A phenylalanine on a strand of the target, a DUF4387 domain-containing protein, sits at the center of this binding site, with a short helix on one side and charged residues on the other. The binder is a nanobody (VHH). All structures and binding outcomes here are computed, not measured.

Target sequence: MRLRDLASTIRSKNAGVDLITFDILFKTREAYERAKACPALSREGIARLFRIPGDRIYSYVTFDPALAIKFTLRRQRPSGSAGEHDLFGAQQYAPLLDVEVS

Starting nanobody: EVQLLESGGGEVQPGGSLRLSCAASGFTFSRYLMSWYRQAPGKQREWVSTIFPDGDTYYAESVKGRFTISRDNAKNTLYLQMSSLRAEDTAVYYCAKARNPNAFGSSLSNYYWGQGTLVTVKP

Backbone model:
């Protein structure tokens, strides 16, 4: 199944000039637990998905009460710099949509 | 060591408001997510709300729209503004800090707890 089919919300936002925060919220405990166990959505999997070194993952949290995976990446270029068109970071989640969750 | 002290509880009529506080010490408060939990008589402790260091907030569905979590990092204090209170909100409210900074499970042993403050909403 694709992550887009299991999540109720997939979103991103700028969290300062060089940070982007991602939230993945799930509709059910079952979907959340499947995603938590998925290597593609682990801290290391996120680094591979976004093609970044692991040290650019500023934070990575699994948060059971809200059925949420939340992580923050350090971008190479600050928000609003040359070559950056998403000033609020709201469109950076696209690589997550088609991640296969078994 | 980690210390959490809740205050602000009391009796209130339905529809009323209360503001809870939690004074924190023994850790770098601004670096940690902080949570409120509550426990009604005879029930298991349940999650109410969490605020992350970046300011993002999360709420249990039963309190969404009525409760607001906030923090003051300069005062090492966590707050819960409660409004439109209902009889089912009657409980002891606990301030909580997770032990594991990267994974926040549902087990009560994963958290440091305050002593709690009682909120009673009259039927």
């Amino acid at each position: 199944m694709r992550l887009r089919d299991l999540a109720s919300t997939i979103r991103s936002k700028n969290a300062g000039v060089d940070l982007i925060t991602f939230d993945i919220l799930f509709k059910t405990r079952e979907a959340y637990e499947r995603a938590k166990a998925c290597p593609a959505l682990s801290r290391e999997g996120i680094a591979r998905l976004f093609r970044i070194p692991g040290d650019r993952i500023y934070s990575y949290v699994t948060f059971d009460p809200a059925l949420a995976i939340k992580f923050t990446l350090r971008r190479q270029r600050p928000s609003g710099s040359a070559g950056e068109h998403d000033l609020f970071g709201a469109q950076q989640y696209a690589p997550l949509l088609d991640v296969e969750v078994s | 060591e980690v210390q959490l002290l809740e205050s602000g509880g009391g009796e209130v009529q339905p529809g009323g408001s209360l503001r809870l506080s939690c004074a924190a010490s023994g850790f770098t408060f601004s670096r940690y997510l902080m949570s409120w939990y509550r426990q009604a008589p005879g029930k298991q402790r349940e999650w109410v709300s969490t605020i992350f260091p970046d300011g993002d907030t999360y709420y249990a569905e039963s309190v969404k729209g009525r409760f607001t979590i906030s923090r003051d990092n300069a005062k090492n204090t966590l707050y819960l503004q409660m409004s439109s209170l209902r009889a089912e909100d009657t409980a002891v409210y606990y301030c909580a800090k997770a032990r594991n900074p990267n994974a926040f499970g549902s087990s009560l042993s994963n958290y440091y707890w305050g002593q709690g403050t009682l909120v009673t909403v009259k039927p």

Residues are numbered sequentially along each chain, not by an antibody scheme. The central phenylalanine is target Phe63, initially surrounded by the binder's Leu33, Trp47, Thr50, Phe52 and Phe104. Nearby, binder Asp54 and Asp56 pair with target lysines, and binder Tyr58 hydrogen-bonds to target Asp23. Each step makes replacements in the incumbent, the best design so far, and is judged against it.

## Step 1: Positions 52, 104 and 105

What does F52E+F104L+G105T do? Predicted binding is weaker. In the incumbent, Phe52 of CDR2 rests against target Phe63 and Lys70. In CDR3, Phe104 lies on target Val61 and Phe63, and Gly105 grazes target Asp64. The variant cannot be placed confidently. A charge beside the Phe63 ring is a plausible liability, but the three effects cannot be separated.

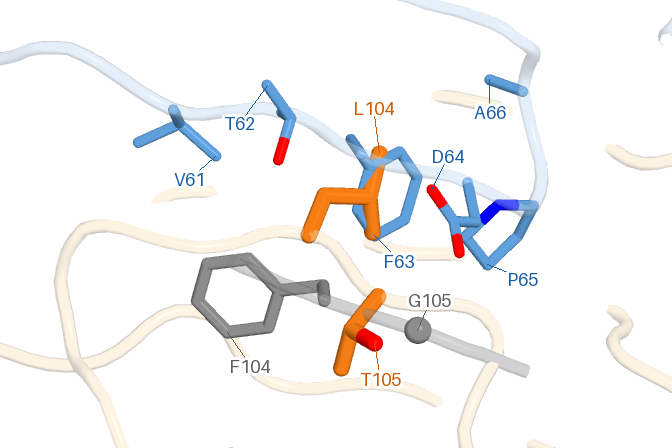
F104L and G105T are overlaid on the earlier pose near target Val61 to Ala66, with old side chains gray, new ones orange and target residues blue. Throughout, dashed lines are the polar contacts of just the one model drawn; a bond that most other predictions lack is treated as absent in the text.

## Step 2: Position 102

How does N102Y fare in CDR3? It is predicted to be neutral, and the incumbent stays. Binder Asn102 only brushes target Tyr60, Val61 and Thr62, and the larger tyrosine finds no lasting contact, so little seems gained or lost.

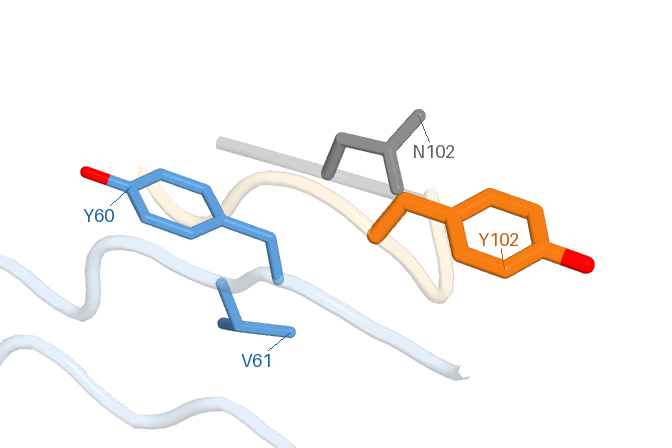
N102Y is shown with target Tyr60 and Val61.

## Step 3: Position 111

What follows from Y111T, further along CDR3? Predicted binding is about the same, and the replacement is not kept. Binder Tyr111 just reaches target Pro65, while threonine makes no consistent contact. The ring appears peripheral to the interface.

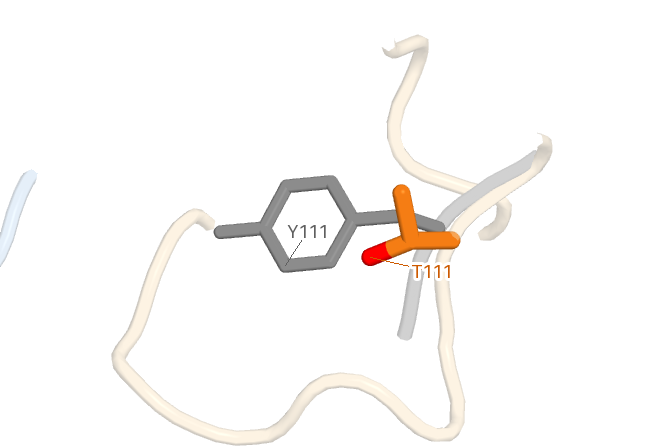
Y111T is shown with the old binder overlaid on the new pose and no target residue close enough to draw.

## Step 4: Positions 50, 52 and 104

Where does T50I+F52Y+F104H stand? It is roughly level by the score, so the incumbent remains. In CDR2, Ile50 meets target Phe63 as threonine does, while Tyr52 keeps the contact with target Lys70 but loses Phe63. Binder His104 retains Phe63 and the backbone hydrogen bonds to target Thr62 and Asp64, trading Val61 packing for a further bond to the Thr62 backbone. Binder Tyr58 also leaves target Ala66. Gains and losses may cancel.

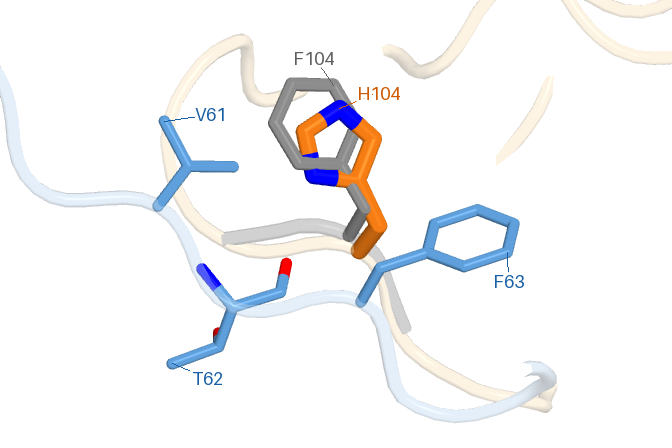
F104H appears beside target Val61, Thr62 and Phe63.

## Step 5: Positions 52, 56 and 106

What is the effect of F52Y+D56Y+S106R? It is predicted to be strongly deleterious, and no reliable pose emerges. Asp56 in CDR2 forms salt bridges with target Lys13 and Lys70, which an uncharged tyrosine cannot reproduce. That loss may matter, as may the hydroxyl added at 52 or the bulky arginine replacing CDR3 Ser106, which skims target Asp64.

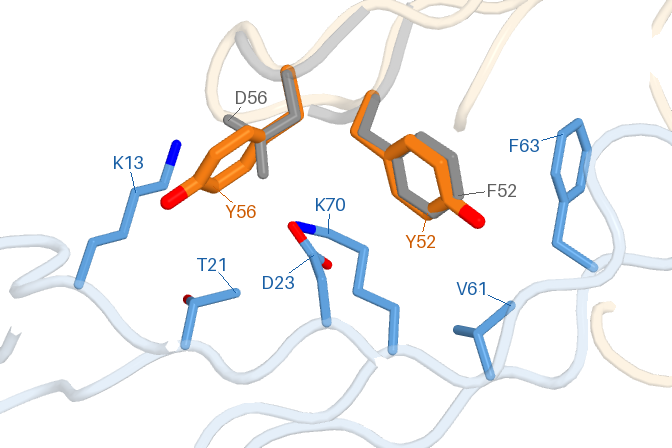
D56Y and F52Y are overlaid on the earlier pose near target Lys13, Asp23, Phe63 and Lys70.

## Step 6: Positions 50, 105 and 111

How does the design respond to T50R+G105R+Y111M? Predicted binding is much weaker, and the complex becomes uncertain. Binder Thr50 sits directly against target Phe63, whereas Gly105 and Tyr111 hardly reach the target. Crowding by a long, charged arginine at 50 is a reasonable suspicion, though this step does not isolate it.

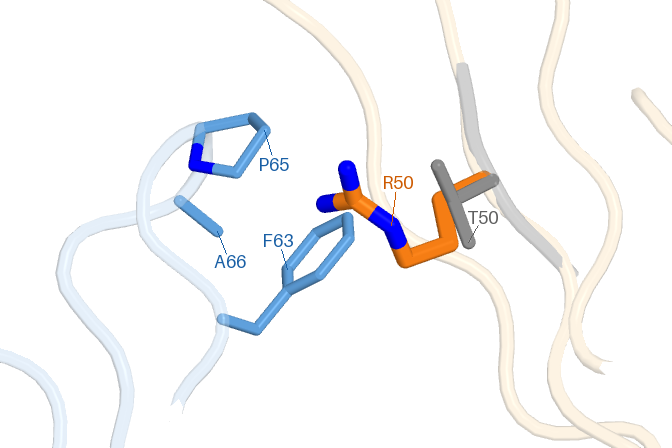
T50R is overlaid on the earlier pose beside target Phe63, Pro65 and Ala66.

## Step 7: Position 104

What does F104L do by itself? It is predicted to be beneficial, and the variant becomes the incumbent. Binder Leu104 keeps the backbone hydrogen bonds to target Thr62 and Asp64 and still presses against Phe63, although the Val61 contact drops away. The contacts alone do not explain the gain. Perhaps a smaller hydrophobic side chain fits more easily where the two backbones meet.

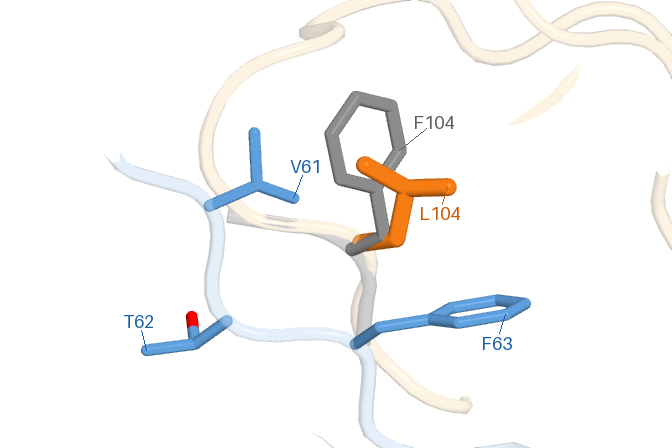
F104L is shown against target Val61, Thr62 and Phe63.

## Step 8: Positions 52, 103 and 105

With Leu104 in place, what comes of F52E+A103S+G105T? The variant is inferior by the score and has no dependable pose. Binder Ala103 only grazes target Thr62, as Gly105 does Asp64 and Pro65. Phe52 has more to lose, since glutamate is a poor substitute for a ring lying on target Phe63, but the CDR3 replacements could also disturb their loop.

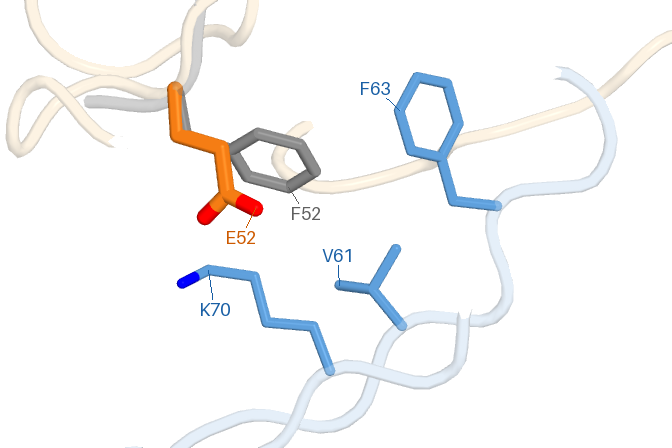
F52E is overlaid on the earlier pose with target Val61, Phe63 and Lys70.

## Step 9: Positions 50, 54 and 56

How does T50F+D54E+D56E, all within CDR2, compare? It is far inferior by the score, with no trustworthy placement. In the incumbent, Thr50 touches target Phe63, Asp54 pairs with target Lys70, and Asp56 pairs with both Lys13 and Lys70. The charges are preserved, so size or reach is the likelier problem, whether from the ring at 50 or a lengthened acid.

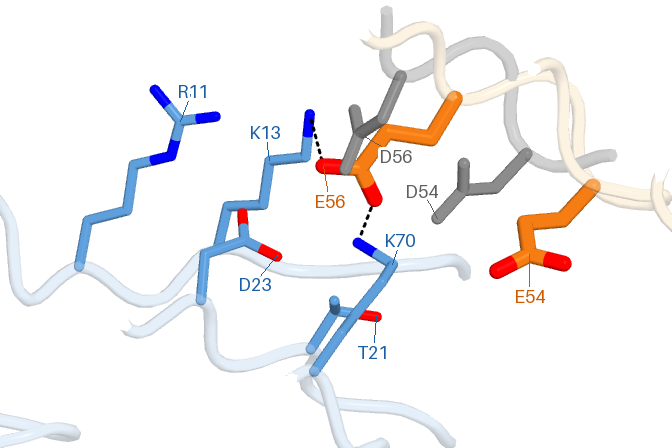
D56E and D54E appear with target Arg11, Lys13, Asp23 and Lys70.

## Step 10: Positions 52, 103 and 111

What about F52E+A103G+Y111L? Predicted binding is much weaker, and the nanobody's position is unresolved. The binder again gives up the ring that meets target Phe63 and Lys70. Ala103 and Tyr111 have only glancing contacts with target Thr62 and Pro65, although glycine might add a cost by loosening CDR3.

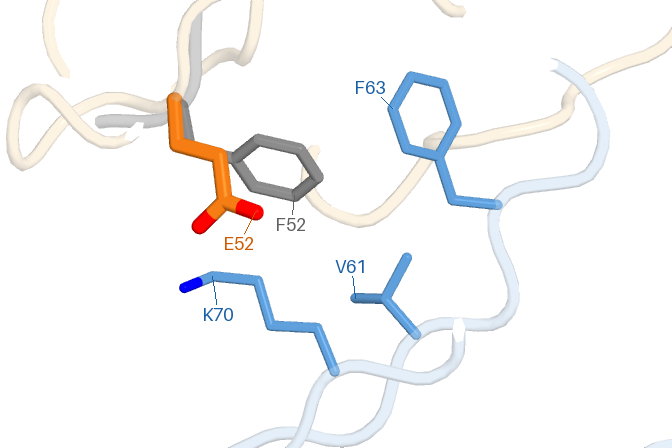
F52E is set on the earlier pose among target Val61, Phe63 and Lys70.

## Step 11: Positions 33, 54 and 102

What happens with L33V+D54E+N102H? Predicted binding is much stronger, and all three replacements join Leu104 in the incumbent. Their own contacts change little. Leu33 in CDR1 has by now no stable contact, nor does valine. Glu54 keeps the salt bridge to target Lys70, and His102 keeps a backbone hydrogen bond to target Thr62 that Asn102 makes in the preceding incumbent.

The differences lie nearby. Binder Phe52 gains packing with target Val61, binder Asp56 with target Lys70, and binder Tyr58 with target Asp23 in place of Ala66. Asp56 also no longer sits close to the like charge of Asp23. CDR2 seems to settle more snugly and with less repulsion, though no single replacement can take the credit.

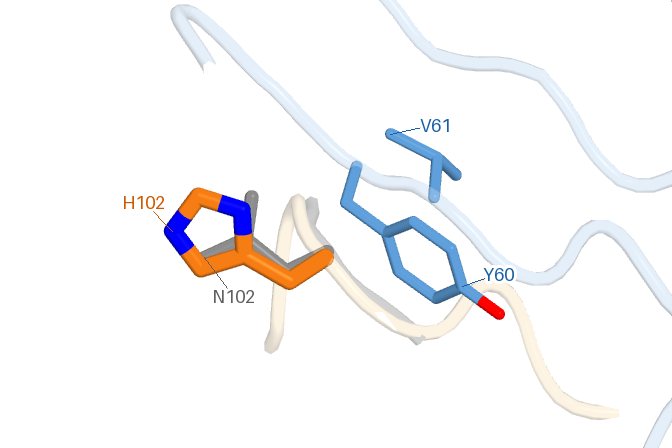
N102H is shown next to target Tyr60 and Val61.

## Step 12: Position 58

What does Y58L do in CDR2? It is predicted to be strongly deleterious. Binder Tyr58 hydrogen-bonds to target Asp23 and lies against Asp23, Phe63 and Lys70, whereas leucine retains only Phe63. The losses spread: binder Phe52 leaves target Phe63, Glu54 loses its salt bridge, and Leu104 loses the Val61 contact it has in the incumbent. Tyrosine's ring and hydroxyl appear to tie the site's hydrophobic and charged parts together.

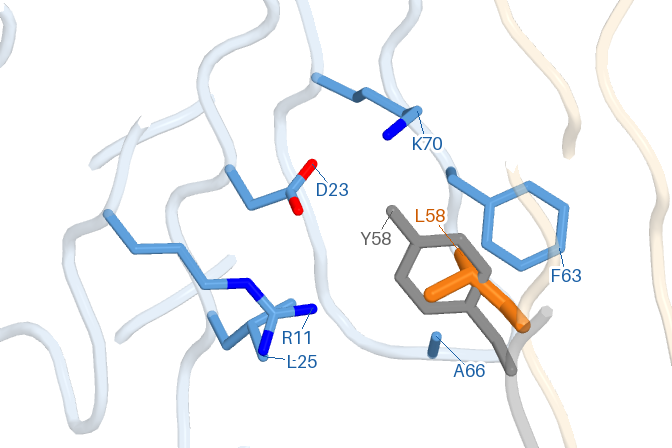
Y58L is shown among target Arg11, Asp23, Phe63, Ala66 and Lys70.

## Step 13: Position 104

How does L104N compare? Predicted binding is weaker. Binder Leu104 covers target Val61 and Phe63 and bonds to the backbone of Thr62 and Asp64, but asparagine, similar in size yet polar, holds none of these contacts. Binder His102 and Ser106 lose backbone hydrogen bonds too. New contacts, from Glu54 to target Ser59 and Tyr58 to target Ala66, do not compensate. Side-chain packing at 104 probably helps hold the loop in place.

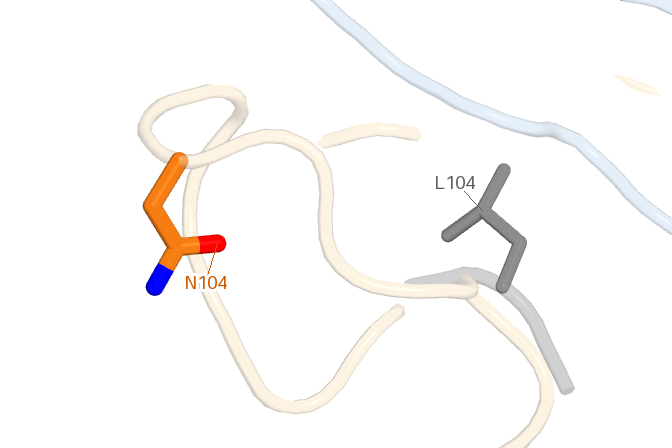
L104N is shown with the old binder overlaid on the new pose and no target residue within drawing range.

## Step 14: Positions 52, 103 and 104

Where does F52E+A103G+L104F land? It is far inferior by the score and yields no convincing pose. Binder Phe52 and Leu104 both contact target Val61 and Phe63, so this patch loses one hydrophobic partner while the other grows. Ala103, at the edge of target Thr62, loses its methyl group. Every variant containing Glu52 has fared poorly, though always alongside other replacements.

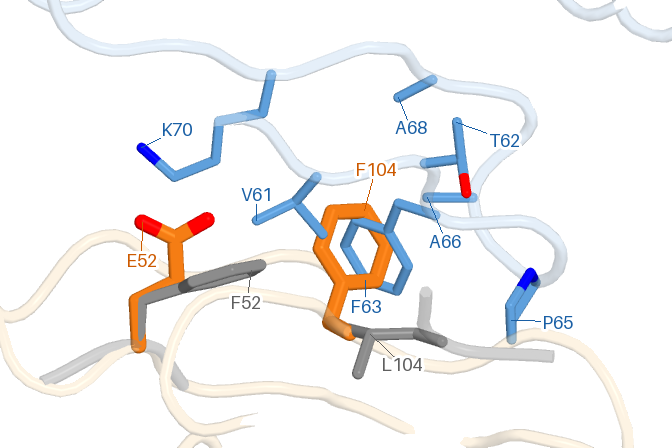
L104F and F52E are overlaid on the earlier pose near target Val61, Thr62, Phe63 and Lys70.

## Step 15: Positions 102, 104 and 109

What results from H102D+L104F+S109A in CDR3? Predicted binding is much weaker. Phe104 makes the same contacts as leucine, and neither residue at 109 engages the target steadily. However, binder Asp102 loses the backbone bond to target Thr62, and Ser106 loses a hydrogen bond to target Asp64, while Tyr58 gains target Ala66. A poorer fit of the loop along the target may account for the drop.

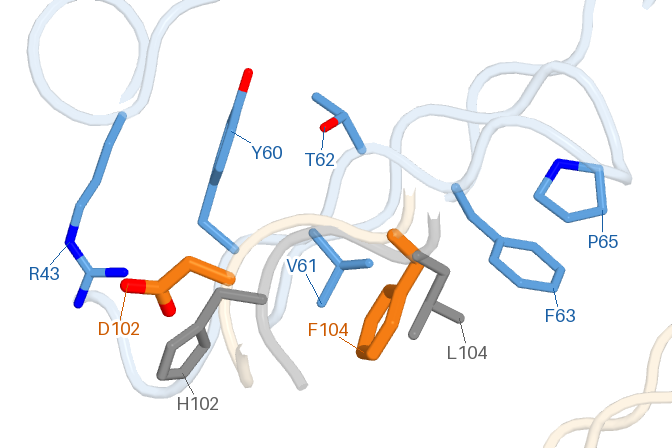
L104F and H102D appear with target Tyr60, Val61, Thr62 and Phe63.

## Step 16: Position 50

What does T50R do alone? It is predicted to be strongly deleterious. Binder Thr50 nestles against target Phe63, and with arginine there the complex cannot be modelled confidently. Isoleucine is tolerated within step 4, while phenylalanine is part of the large drop in step 9, suggesting room for only a compact side chain.

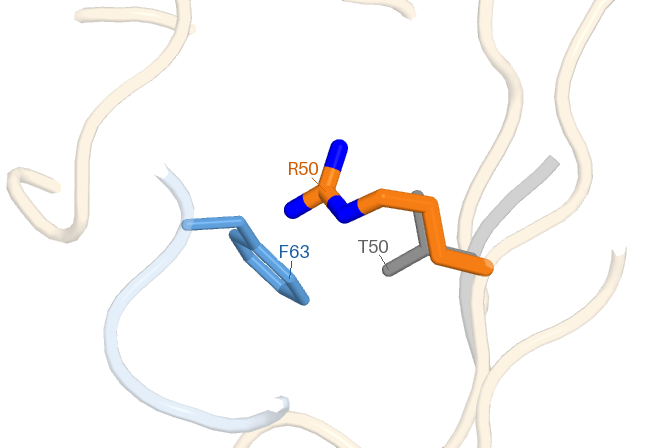
T50R is shown beside target Phe63.

## Step 17: Position 52

How does F52Y fare alone? It is far inferior by the score. Binder Phe52 fits against target Val61, Phe63 and Lys70, and adding a hydroxyl leaves no reliable pose. The group may lack room or a hydrogen-bonding partner here. Since the same replacement belongs to the neutral combination in step 4, its cost seems to depend on the surrounding residues.

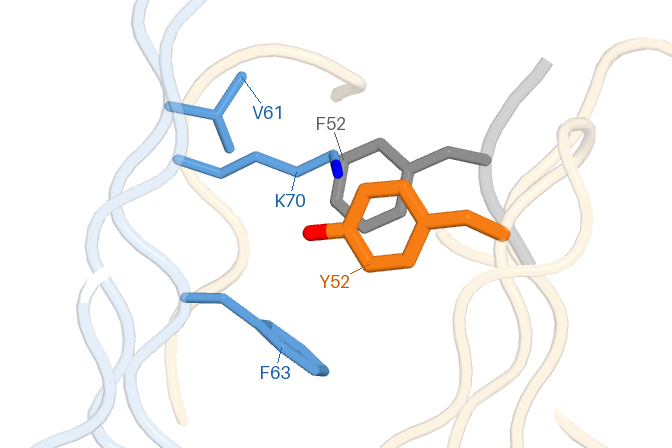
F52Y appears with target Val61, Phe63 and Lys70.

## Step 18: Positions 101, 104 and 106

What is the effect of P101N+L104R+S106H in CDR3? Predicted binding is much weaker, and the pose shifts. Binder Asn101 gains a backbone hydrogen bond to target Tyr60, where proline only brushes Val61. But Arg104 keeps none of leucine's contacts, His106 loses serine's bonds to target Asp64, and His102 trades its bond to target Thr62 for packing on Ser59. In CDR2, Asp56 again approaches the like charge of target Asp23, and Tyr58's packing moves from Asp23 to Ala66. The new bond apparently cannot offset this rearrangement.

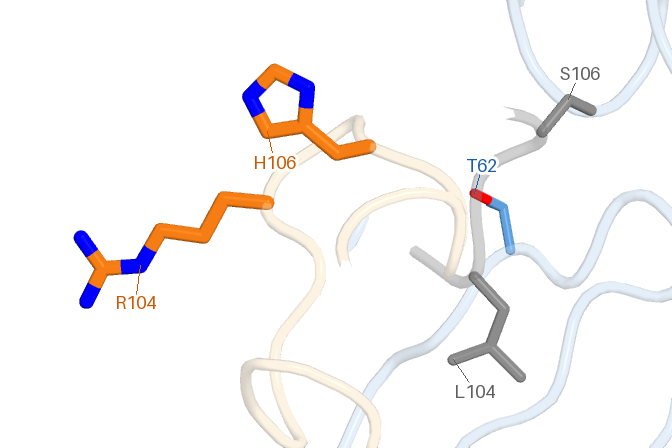
L104R and S106H are shown near target Thr62, with the old binder overlaid on the new pose.

## The resulting design

The best design overall is the incumbent from step 11: EVQLLESGGGEVQPGGSLRLSCAASGFTFSRYVMSWYRQAPGKQREWVSTIFPEGDTYYAESVKGRFTISRDNAKNTLYLQMSSLRAEDTAVYYCAKARNPHALGSSLSNYYWGQGTLVTVKP

It carries L33V+D54E+N102H+F104L. Its predicted binding is much stronger than that of the start, and its modelled interface is moderately confident.

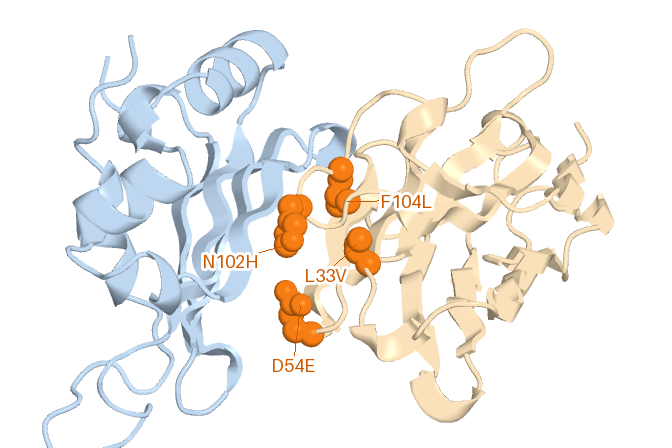
The whole final complex shows the target in pale blue, the binder in pale orange and the side chains that differ from the start as orange spheres.

## What this target wants

The predictions favor a close-fitting, largely hydrophobic collar around target Phe63: framework Trp47 (never varied), a compact residue such as threonine at 50, phenylalanine at 52 and leucine at 104. Beside it, they favor tyrosine at binder position 58 to reach target Asp23, and acids at 54 and 56 facing target Lys70 and Lys13. Glu54 is favored together with Val33 and His102, with their separate contributions unknown. CDR3 does best when binder positions 102, 104 and 106 keep their hydrogen bonds to target Thr62 and Asp64.

The predictions argue directly against arginine at 50, leucine at 58, asparagine at 104 and, in the final design, tyrosine at 52. Evidence from combinations also cautions against glutamate at 52, removing the acid at 56, and charged replacements at 102 or 104.